# Mutations in a nanobody against UPF0763 protein CQA62_01850

The target was UPF0763 protein CQA62_01850 from Helicobacter.

Target sequence: MLDLTQSVASGLLKQIDSKTLSIKFTEGSLSEDKPCFVCDEENHEYVILSAHLLQQILQNMKQAQEERFAMSLEKDIANLMPLDFDDVLSVAKQKLEELNLDIAQVDTQLLAKTIKQEYPNLFFNFDDYLRRHND

Starting nanobody sequence, numbered sequentially: EVQLVESGGGLVQPGGSLTLSCAASGFTISIGSMIWYRQAPGKKRELVAFIYRRGYTLYMDSVKGRFTISRDNAKNSVYLQMNSLRAEDTAVYYCAAYDKAIRELSWGQGTLVTVSS

Computed backbone of the complex, before any changes:
Amino acid sequence: MLDLTQSVASGLLKQIDSKTLSIKFTEGSLSEDKPCFVCDEENHEYVILSAHLLQQILQNMKQAQEERFAMSLEKDIANLMPLDFDDVLSVAKQKLEELNLDIAQVDTQLLAKTIKQEYPNLFFNFDDYLRRHND
Amino acid sequence: EVQLVESGGGLVQPGGSLTLSCAASGFTISIGSMIWYRQAPGKKRELVAFIYRRGYTLYMDSVKGRFTISRDNAKNSVYLQMNSLRAEDTAVYYCAAYDKAIRELSWGQGTLVTVSS
Repeated sequence: MLDLTQSVASGLLKQIDSKTLSIKFTEGSLSEDKPCFVCDEENHEYVILSAHLLQQILQNMKQAQEERFAMSLEKDIANLMPLDFDDVLSVAKQKLEELNLDIAQVDTQLLAKTIKQEYPNLFFNFDDYLRRHND
Repeated sequence: EVQLVESGGGLVQPGGSLTLSCAASGFTISIGSMIWYRQAPGKKRELVAFIYRRGYTLYMDSVKGRFTISRDNAKNSVYLQMNSLRAEDTAVYYCAAYDKAIRELSWGQGTLVTVSS
């Protein structure tokens, strides 16, 4: 996790030739755990990250996306009155695998509704309950 | 065997309050979905409230803000707190629970709520 209480490096970036860049640090130096913010002569801003820090940031983003997806899906399933949440979740996981969907782009409300359409017996259906009671 | 017993019904004036109870045996309510539904004389049964094991709740529109479903896992009971009662709320109220072991709903015998002046 990036610790915002720590200072970060900064510097000026200059293109020396087609294959050579120079950085003159104005604060700090390159670090495995902290970004370095640089500005070129045209005021374009860049950030230099270690591979380690980039991997941490990407992993944290992935974990946050997975947590948000799980919470959103649970709410959207619950809104459809599941008889047993774990049964519906099992079907949801199977659907995601079959459709090879990226969870960052999945509409969890649409997914929950699709599952109810295909597996209506996993959800409470009051009209169906009345039919069984009248038989 | 799952058994559900409703209680707490009675006669109340409009604007009054009642708390209905649904005591369950042979079923652990913390792991299943439970509902309250009602049937007024000459009318179709209608869903009133739903509670799912993690405390998510749903209500039919006419009772939102007036009724609250809750559960007490220690007493293995579900409650329906009914406030600001109206004559249209007069009905027999039933609870039902999903029994995952047999994949069926079970329900009780109902408790009568009468709202009249």

All structures and binding outcomes described here were computed, and none was measured.

## Mutant 1: p.Phe50Ile

The predicted effect of p.Phe50Ile on binding was probably neutral. In the binder's CDR2, Phe50 had rested against target Met81, whereas isoleucine met target Phe124. Several polar contacts rearranged elsewhere. One hydrophobic contact seemed to have been traded for another of similar worth, and the starting sequence remained the working design.

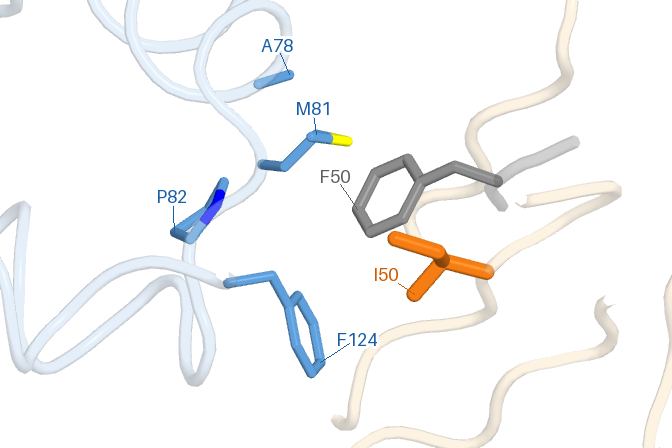
The p.Phe50Ile site, with the old side chain in gray, the new one in orange, and target Ala78, Met81, Pro82 and Phe124 in blue. Throughout, dashed lines are the polar contacts of just the one model drawn; the text follows the consensus of the predictions, so the two can differ.

## Mutant 2: p.Ile35Ala and p.Tyr98Asp

Under p.Ile35Ala and p.Tyr98Asp, predicted affinity fell sharply. Binder Ile35 in CDR1 had touched target Phe124, and Tyr98 in CDR3 had covered target Leu83 and Asp84. The mutant could not be placed reliably on the target. Lost nonpolar surface and a negative charge near Asp84 were both plausible causes, and the pair was discarded.

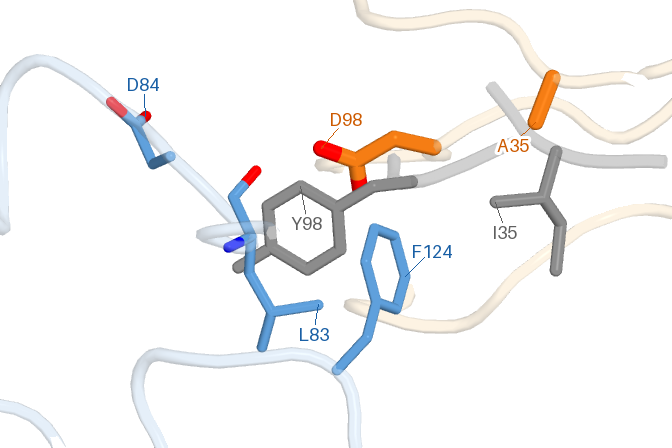
The p.Ile35Ala and p.Tyr98Asp sites with target Leu83, Asp84 and Phe124.

## Mutant 3: p.Tyr98Ile

In silico, p.Tyr98Ile lowered affinity for the target. No dependable model showed what replaced the tyrosine's contacts with target Leu83 and Asp84. Hydrophobicity alone was apparently insufficient here, perhaps because a short, branched side chain lacked the reach and flat face of a ring. The binder kept Tyr98.

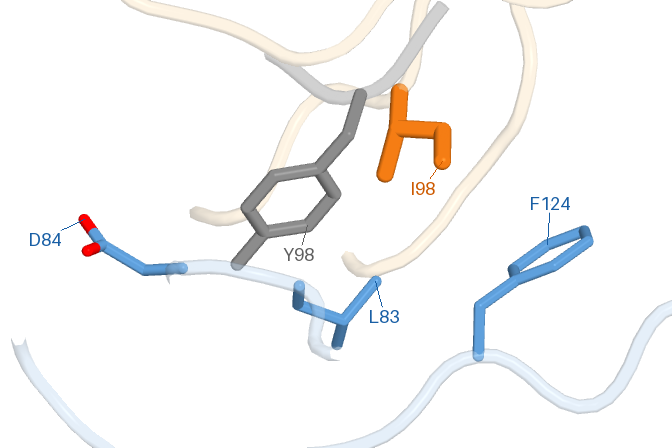
The p.Tyr98Ile mutation beside target Leu83, Asp84 and Phe124.

## Mutant 4: p.Arg54Lys and p.Leu105Tyr

Swapping in p.Arg54Lys and p.Leu105Tyr was predicted to leave an equally good binder. In CDR2, lysine preserved the positive charge and the salt bridge to target Glu74. In CDR3, tyrosine retained leucine's contacts with target Phe124 and Tyr129 and added Leu83, while binder Tyr98 parted from target Asp84. These changes may have offset one another, and neither mutation was retained.

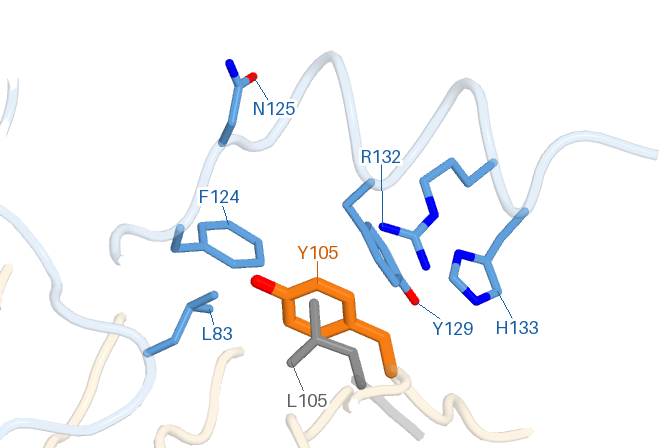
The p.Leu105Tyr mutation among target Leu83, Phe124, Tyr129 and their neighbors.

## Mutant 5: p.Glu104Trp and p.Leu105Ile

For p.Glu104Trp with p.Leu105Ile, the computed verdict was a probable draw. Binder Glu104 had made no consistent contact, but tryptophan there reached target Leu83, Phe124, Tyr129 and His133. Meanwhile, position 105 disengaged from Phe124 and Tyr129, and binder Lys100 lost its salt bridge to target Asp84. The hydrophobic patch seemed merely to have changed partners within CDR3, and the working design stood.

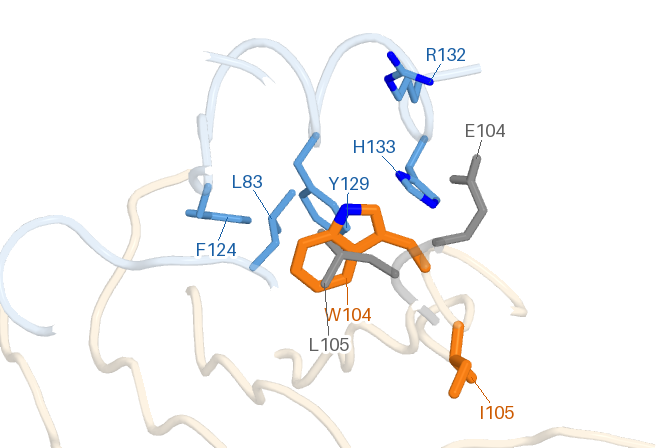
The p.Glu104Trp and p.Leu105Ile sites with target Leu83, Phe124, Tyr129, Arg132 and His133.

## Mutant 6: p.Leu58Tyr

Under p.Leu58Tyr, modelled affinity hardly moved. Leu58 in CDR2 had lain against target Asn79 and Met81, and tyrosine kept only Met81. The binder shifted on the target, and its Ser33 lost a hydrogen bond to the backbone of target Pro82. The larger ring appeared to be accommodated without benefit, so leucine stayed.

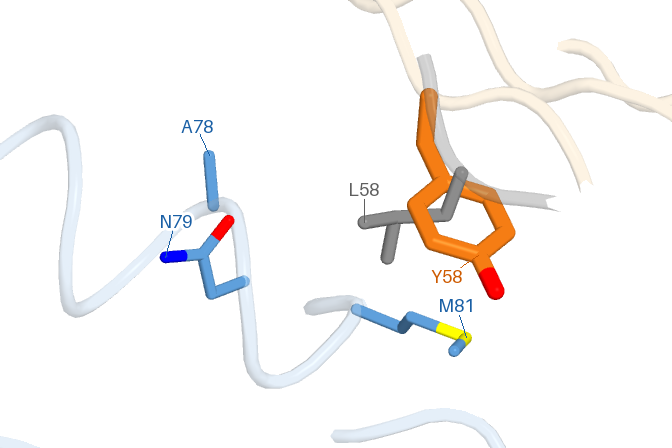
The p.Leu58Tyr mutation beside target Ala78, Asn79 and Met81.

## Mutant 7: p.Tyr52Arg and p.Tyr98Met

In silico, p.Tyr52Arg with p.Tyr98Met reduced affinity. Tyr52 in CDR2 had contacted target Ala78 and Phe85, and binder Tyr98 had contacted target Leu83 and Asp84. The mutant's placement was too uncertain to assign new contacts. Exchanging two rings for flexible chains, one of them charged, may have spoiled the fit, but neither mutation could be blamed individually. Both were dropped.

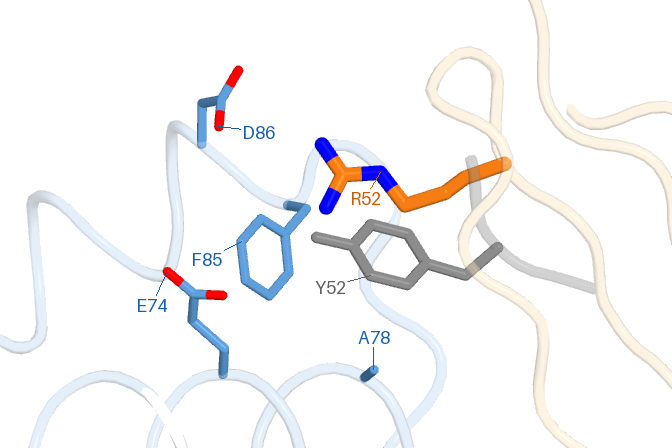
The p.Tyr52Arg site with target Glu74, Ala78, Phe85 and Asp86.

## Mutant 8: p.Leu58Asn

Introducing p.Leu58Asn left the binder's expected strength about the same. Asparagine still touched target Met81 and replaced leucine's packing against target Asn79 with a hydrogen bond to its backbone. CDR3 also gained hydrogen bonds to target Tyr129 and His133. Polar groups must shed water to pair, which may explain why these bonds brought no net gain. The mutation was not carried forward.

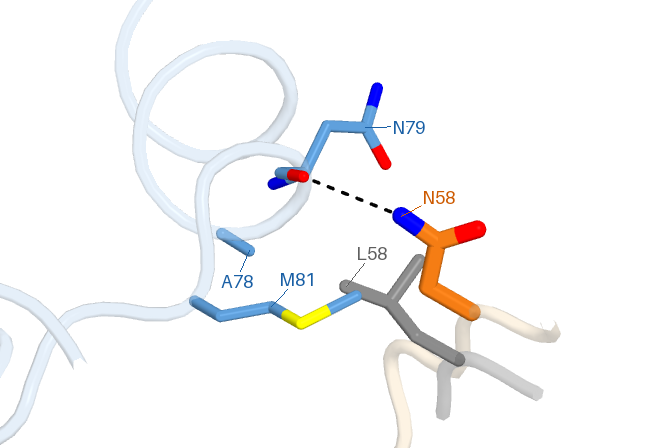
The p.Leu58Asn mutation beside target Ala78, Asn79 and Met81.

## Mutant 9: p.Leu105Trp

The prediction for p.Leu105Trp was a probable improvement. Tryptophan in CDR3 kept leucine's contacts with target Phe124 and Tyr129 and extended to Leu83, while framework Leu47 gained target Phe124 and Phe126. Tyrosine at 105 had reached the same residues without benefit, albeit alongside p.Arg54Lys, so the broader indole ring presumably filled this hydrophobic patch more fully. This mutant became the working design.

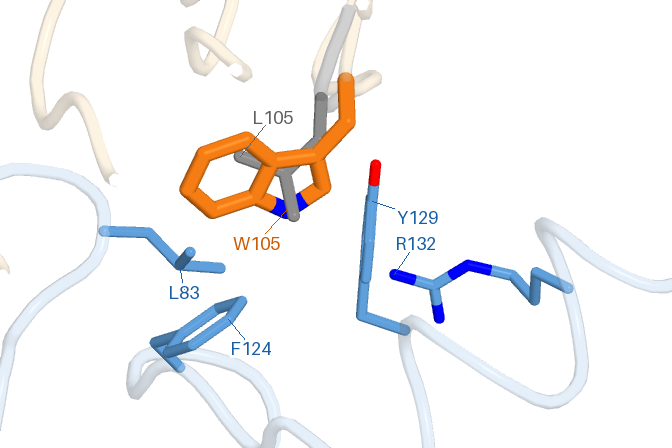
The p.Leu105Trp mutation among target Leu83, Phe124, Tyr129 and Arg132.

## Mutant 10: p.Arg103Gly

Under p.Arg103Gly, computed affinity moved downward. Arg103 in CDR3 had formed a salt bridge with target Asp87, and glycine offered no lasting contact in its place. The missing charge pair was the simplest explanation, although glycine could also have made the loop more flexible and costlier to order. Arginine was retained.

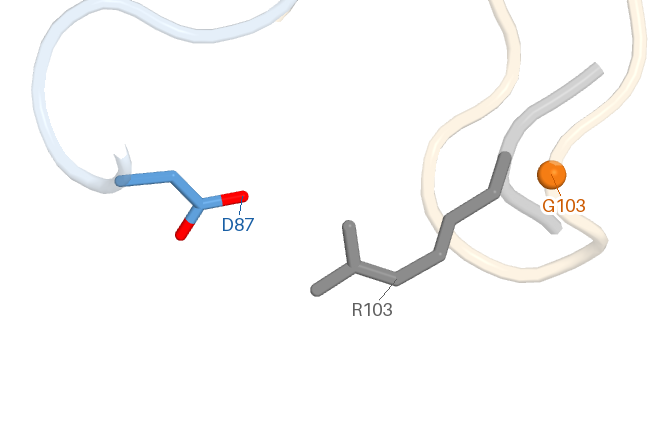
The p.Arg103Gly site with target Asp87.

## Mutant 11: p.Ser33Ile

In silico, p.Ser33Ile raised affinity for the target. Ser33 in CDR1 had hydrogen-bonded to the backbone of target Pro82 and Leu83, whereas isoleucine made a nonpolar contact with Leu83. Burying hydrophobic surface apparently outweighed the loss of those bonds and of the salt bridge between binder Lys100 and target Asp84. The working design now carried Ile33 and Trp105.

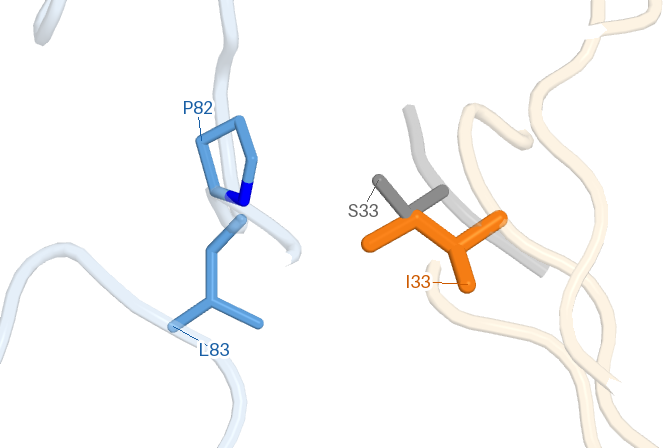
The p.Ser33Ile mutation beside target Pro82 and Leu83.

## Mutant 12: p.Ile33Met and p.Trp105Leu

Swapping in p.Ile33Met and p.Trp105Leu was predicted to give a much weaker binder. Methionine touched target Phe124 instead of Leu83. Leucine held target Phe124 and Tyr129 but missed His133, which tryptophan reached in the working design. Undoing the earlier gain at 105 probably contributed, though methionine's share could not be separated. Both mutations were rejected.

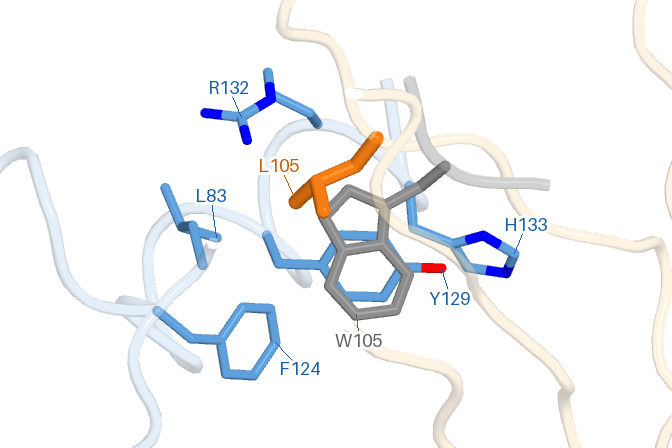
The p.Trp105Leu site with target Leu83, Phe124, Tyr129, Arg132 and His133.

## Mutant 13: p.Ile33Leu and p.Ile35Ala

The modelled result of p.Ile33Leu with p.Ile35Ala was a probable impairment. Where binder Ile33 had sat against target Leu83, leucine only grazed Pro82 and Leu83. Alanine at 35 gave up a faint contact with target Phe124, and framework Tyr37 lost its hydrogen bond to target Tyr129. A looser CDR1 fit seemed likely, and both isoleucines stayed.

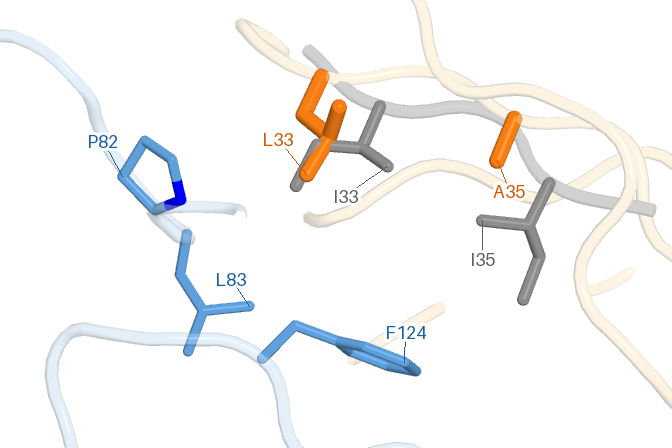
The p.Ile33Leu and p.Ile35Ala sites with target Pro82, Leu83 and Phe124.

## Mutant 14: p.Tyr56Ala and p.Lys100Arg

Under p.Tyr56Ala and p.Lys100Arg, expected affinity declined. Tyr56 in CDR2 had lain against target Ala78 and Asn79, hydrogen-bonding to the latter, and alanine reached neither. Arginine in CDR3 kept lysine's contact with target Asp84 and added salt bridges to Asp84 and Asp86. The new charge pairs apparently failed to repay the loss of the ring, although neither mutation was tested alone. The working design was unchanged.

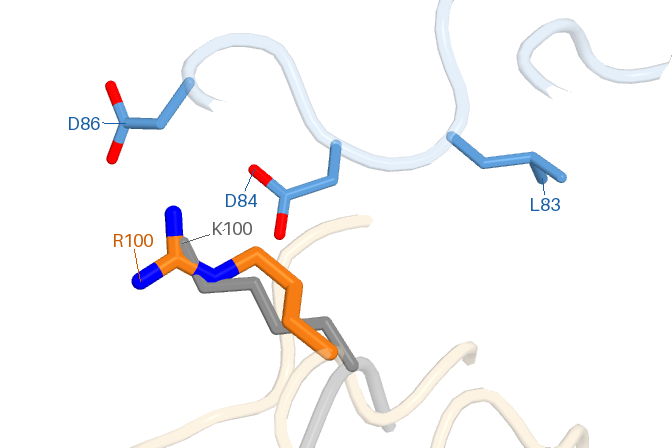
The p.Lys100Arg mutation beside target Leu83, Asp84 and Asp86.

## Mutant 15: p.Ile33Ser and p.Tyr52Thr

In silico, p.Ile33Ser with p.Tyr52Thr increased affinity. Serine exchanged isoleucine's contact with target Leu83 for hydrogen bonds to the backbone of Pro82 and Leu83, and its own main chain also bonded to that of Leu83. Threonine still touched target Pro82, without tyrosine's hydrogen bond there or its contact with Ala78. Binder Phe50 gained target Pro82, and binder Arg53 formed salt bridges with target Asp84 and Asp86.

This mutant differed from mutant 9 only at position 52, so threonine appeared beneficial when serine occupied position 33. The smaller side chain may have let the target loop settle closer. Both mutations entered the working design.

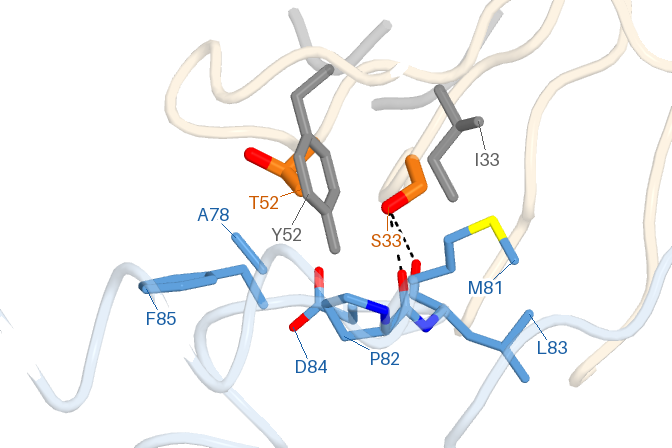
The p.Ile33Ser and p.Tyr52Thr sites with target Ala78 and Met81 through Phe85.

## Mutant 16: p.Arg54Asn

Introducing p.Arg54Asn was predicted to leave a binder of similar strength. Asparagine in CDR2 preserved the contact with target Phe85 but lost arginine's salt bridges to target Glu74 and Asp86. Those bridges seemed to contribute little overall, as is common for charge pairs exposed to water. The working design kept Arg54.

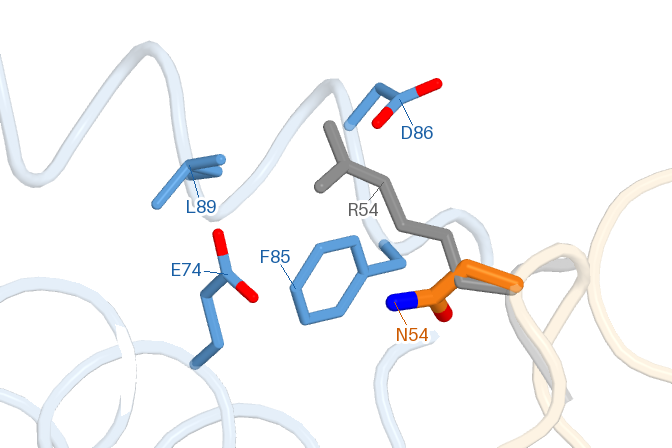
The p.Arg54Asn mutation among target Glu74, Phe85, Asp86 and Leu89.

## Mutant 17: p.Phe50Val

The computed verdict on p.Phe50Val was a probable large impairment. Binder Phe50 now spanned target Met81, Pro82 and Phe124, and with valine no trustworthy complex emerged. Isoleucine had been tolerated in the starting design, so either valine was too small or the ring had become more important as the interface changed. Phenylalanine was retained.

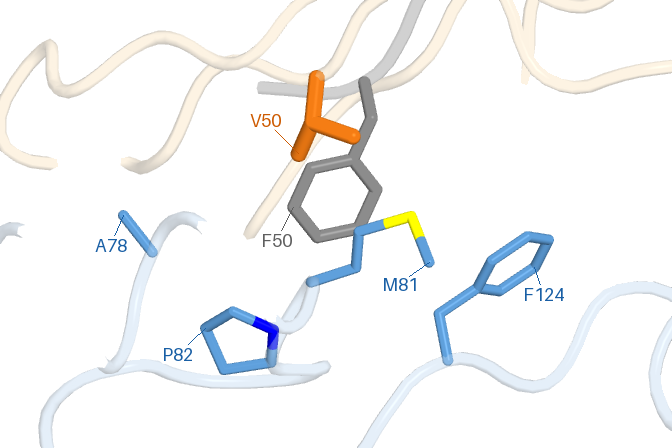
The p.Phe50Val site with target Ala78, Met81, Pro82 and Phe124.

## Mutant 18: p.Ser33Phe and p.Tyr98Phe

Under p.Ser33Phe and p.Tyr98Phe, predicted affinity dropped steeply. Phenylalanine at 33 touched target Pro82, Leu83 and Phe124 but forfeited serine's hydrogen bonds, while the ring at 98 still met target Leu83. Binder Phe50 and Thr52 lost target Pro82, and binder Arg53 lost its bridge to target Asp84. Bulk at 33 may have displaced the target loop, though a role for the missing hydroxyl at 98 was not excluded. Neither mutation was kept.

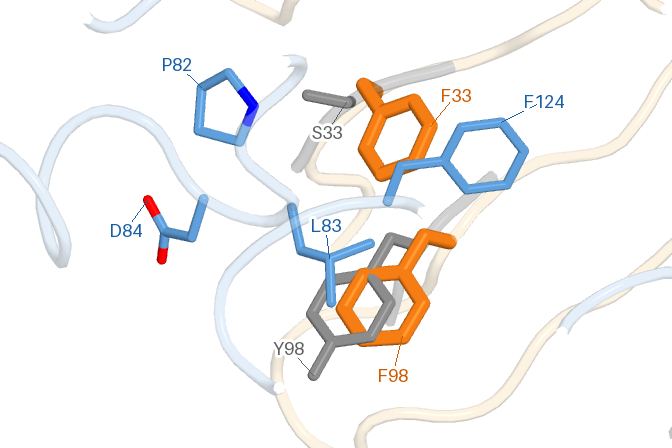
The p.Ser33Phe and p.Tyr98Phe sites with target Pro82, Leu83, Asp84 and Phe124.

## The resulting design and the target's preferences

Mutant 15 was the best design overall. It differed from the start by p.Tyr52Thr and p.Leu105Trp, and its predicted binding was far better.

Final sequence: EVQLVESGGGLVQPGGSLTLSCAASGFTISIGSMIWYRQAPGKKRELVAFITRRGYTLYMDSVKGRFTISRDNAKNSVYLQMNSLRAEDTAVYYCAAYDKAIREWSWGQGTLVTVSS

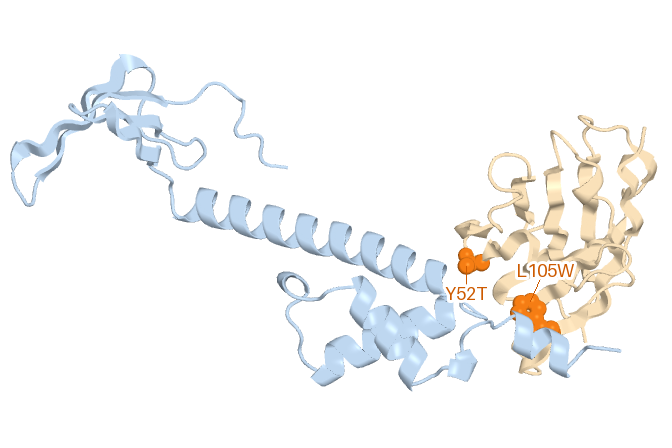
The whole final complex, with the target in pale blue, the binder in pale orange, and the side chains from p.Tyr52Thr and p.Leu105Trp as orange spheres.

The predictions favored a binder that covered the target's hydrophobic surface with rings: Trp105 over target Leu83, Phe124, Tyr129 and His133, Phe50 over target Met81, Pro82 and Phe124, and Tyr98 against target Leu83. Binder Ile35, Tyr37, Leu47 and Tyr56 extended this coverage. Beside the target's Pro82 and Leu83, they favored the small polar pair Ser33 and Thr52, although isoleucine had outperformed serine at 33 while position 52 was tyrosine.

Positive side chains appeared to suit target Asp84, Asp86 and Asp87, which binder Arg53 and Lys100 engaged in the final model. Removing binder Arg103 had been costly earlier, though its salt bridge was absent from that model. Binder positions 54 and 58 tolerated the replacements tried.

The predictions disfavored valine at 50, isoleucine at 98 and glycine at 103. They also disfavored combinations that removed the ring at 98, cut position 35 or 56 back to alanine, placed arginine at 52, or put leucine, methionine or phenylalanine at 33, although those paired mutations left individual effects unresolved.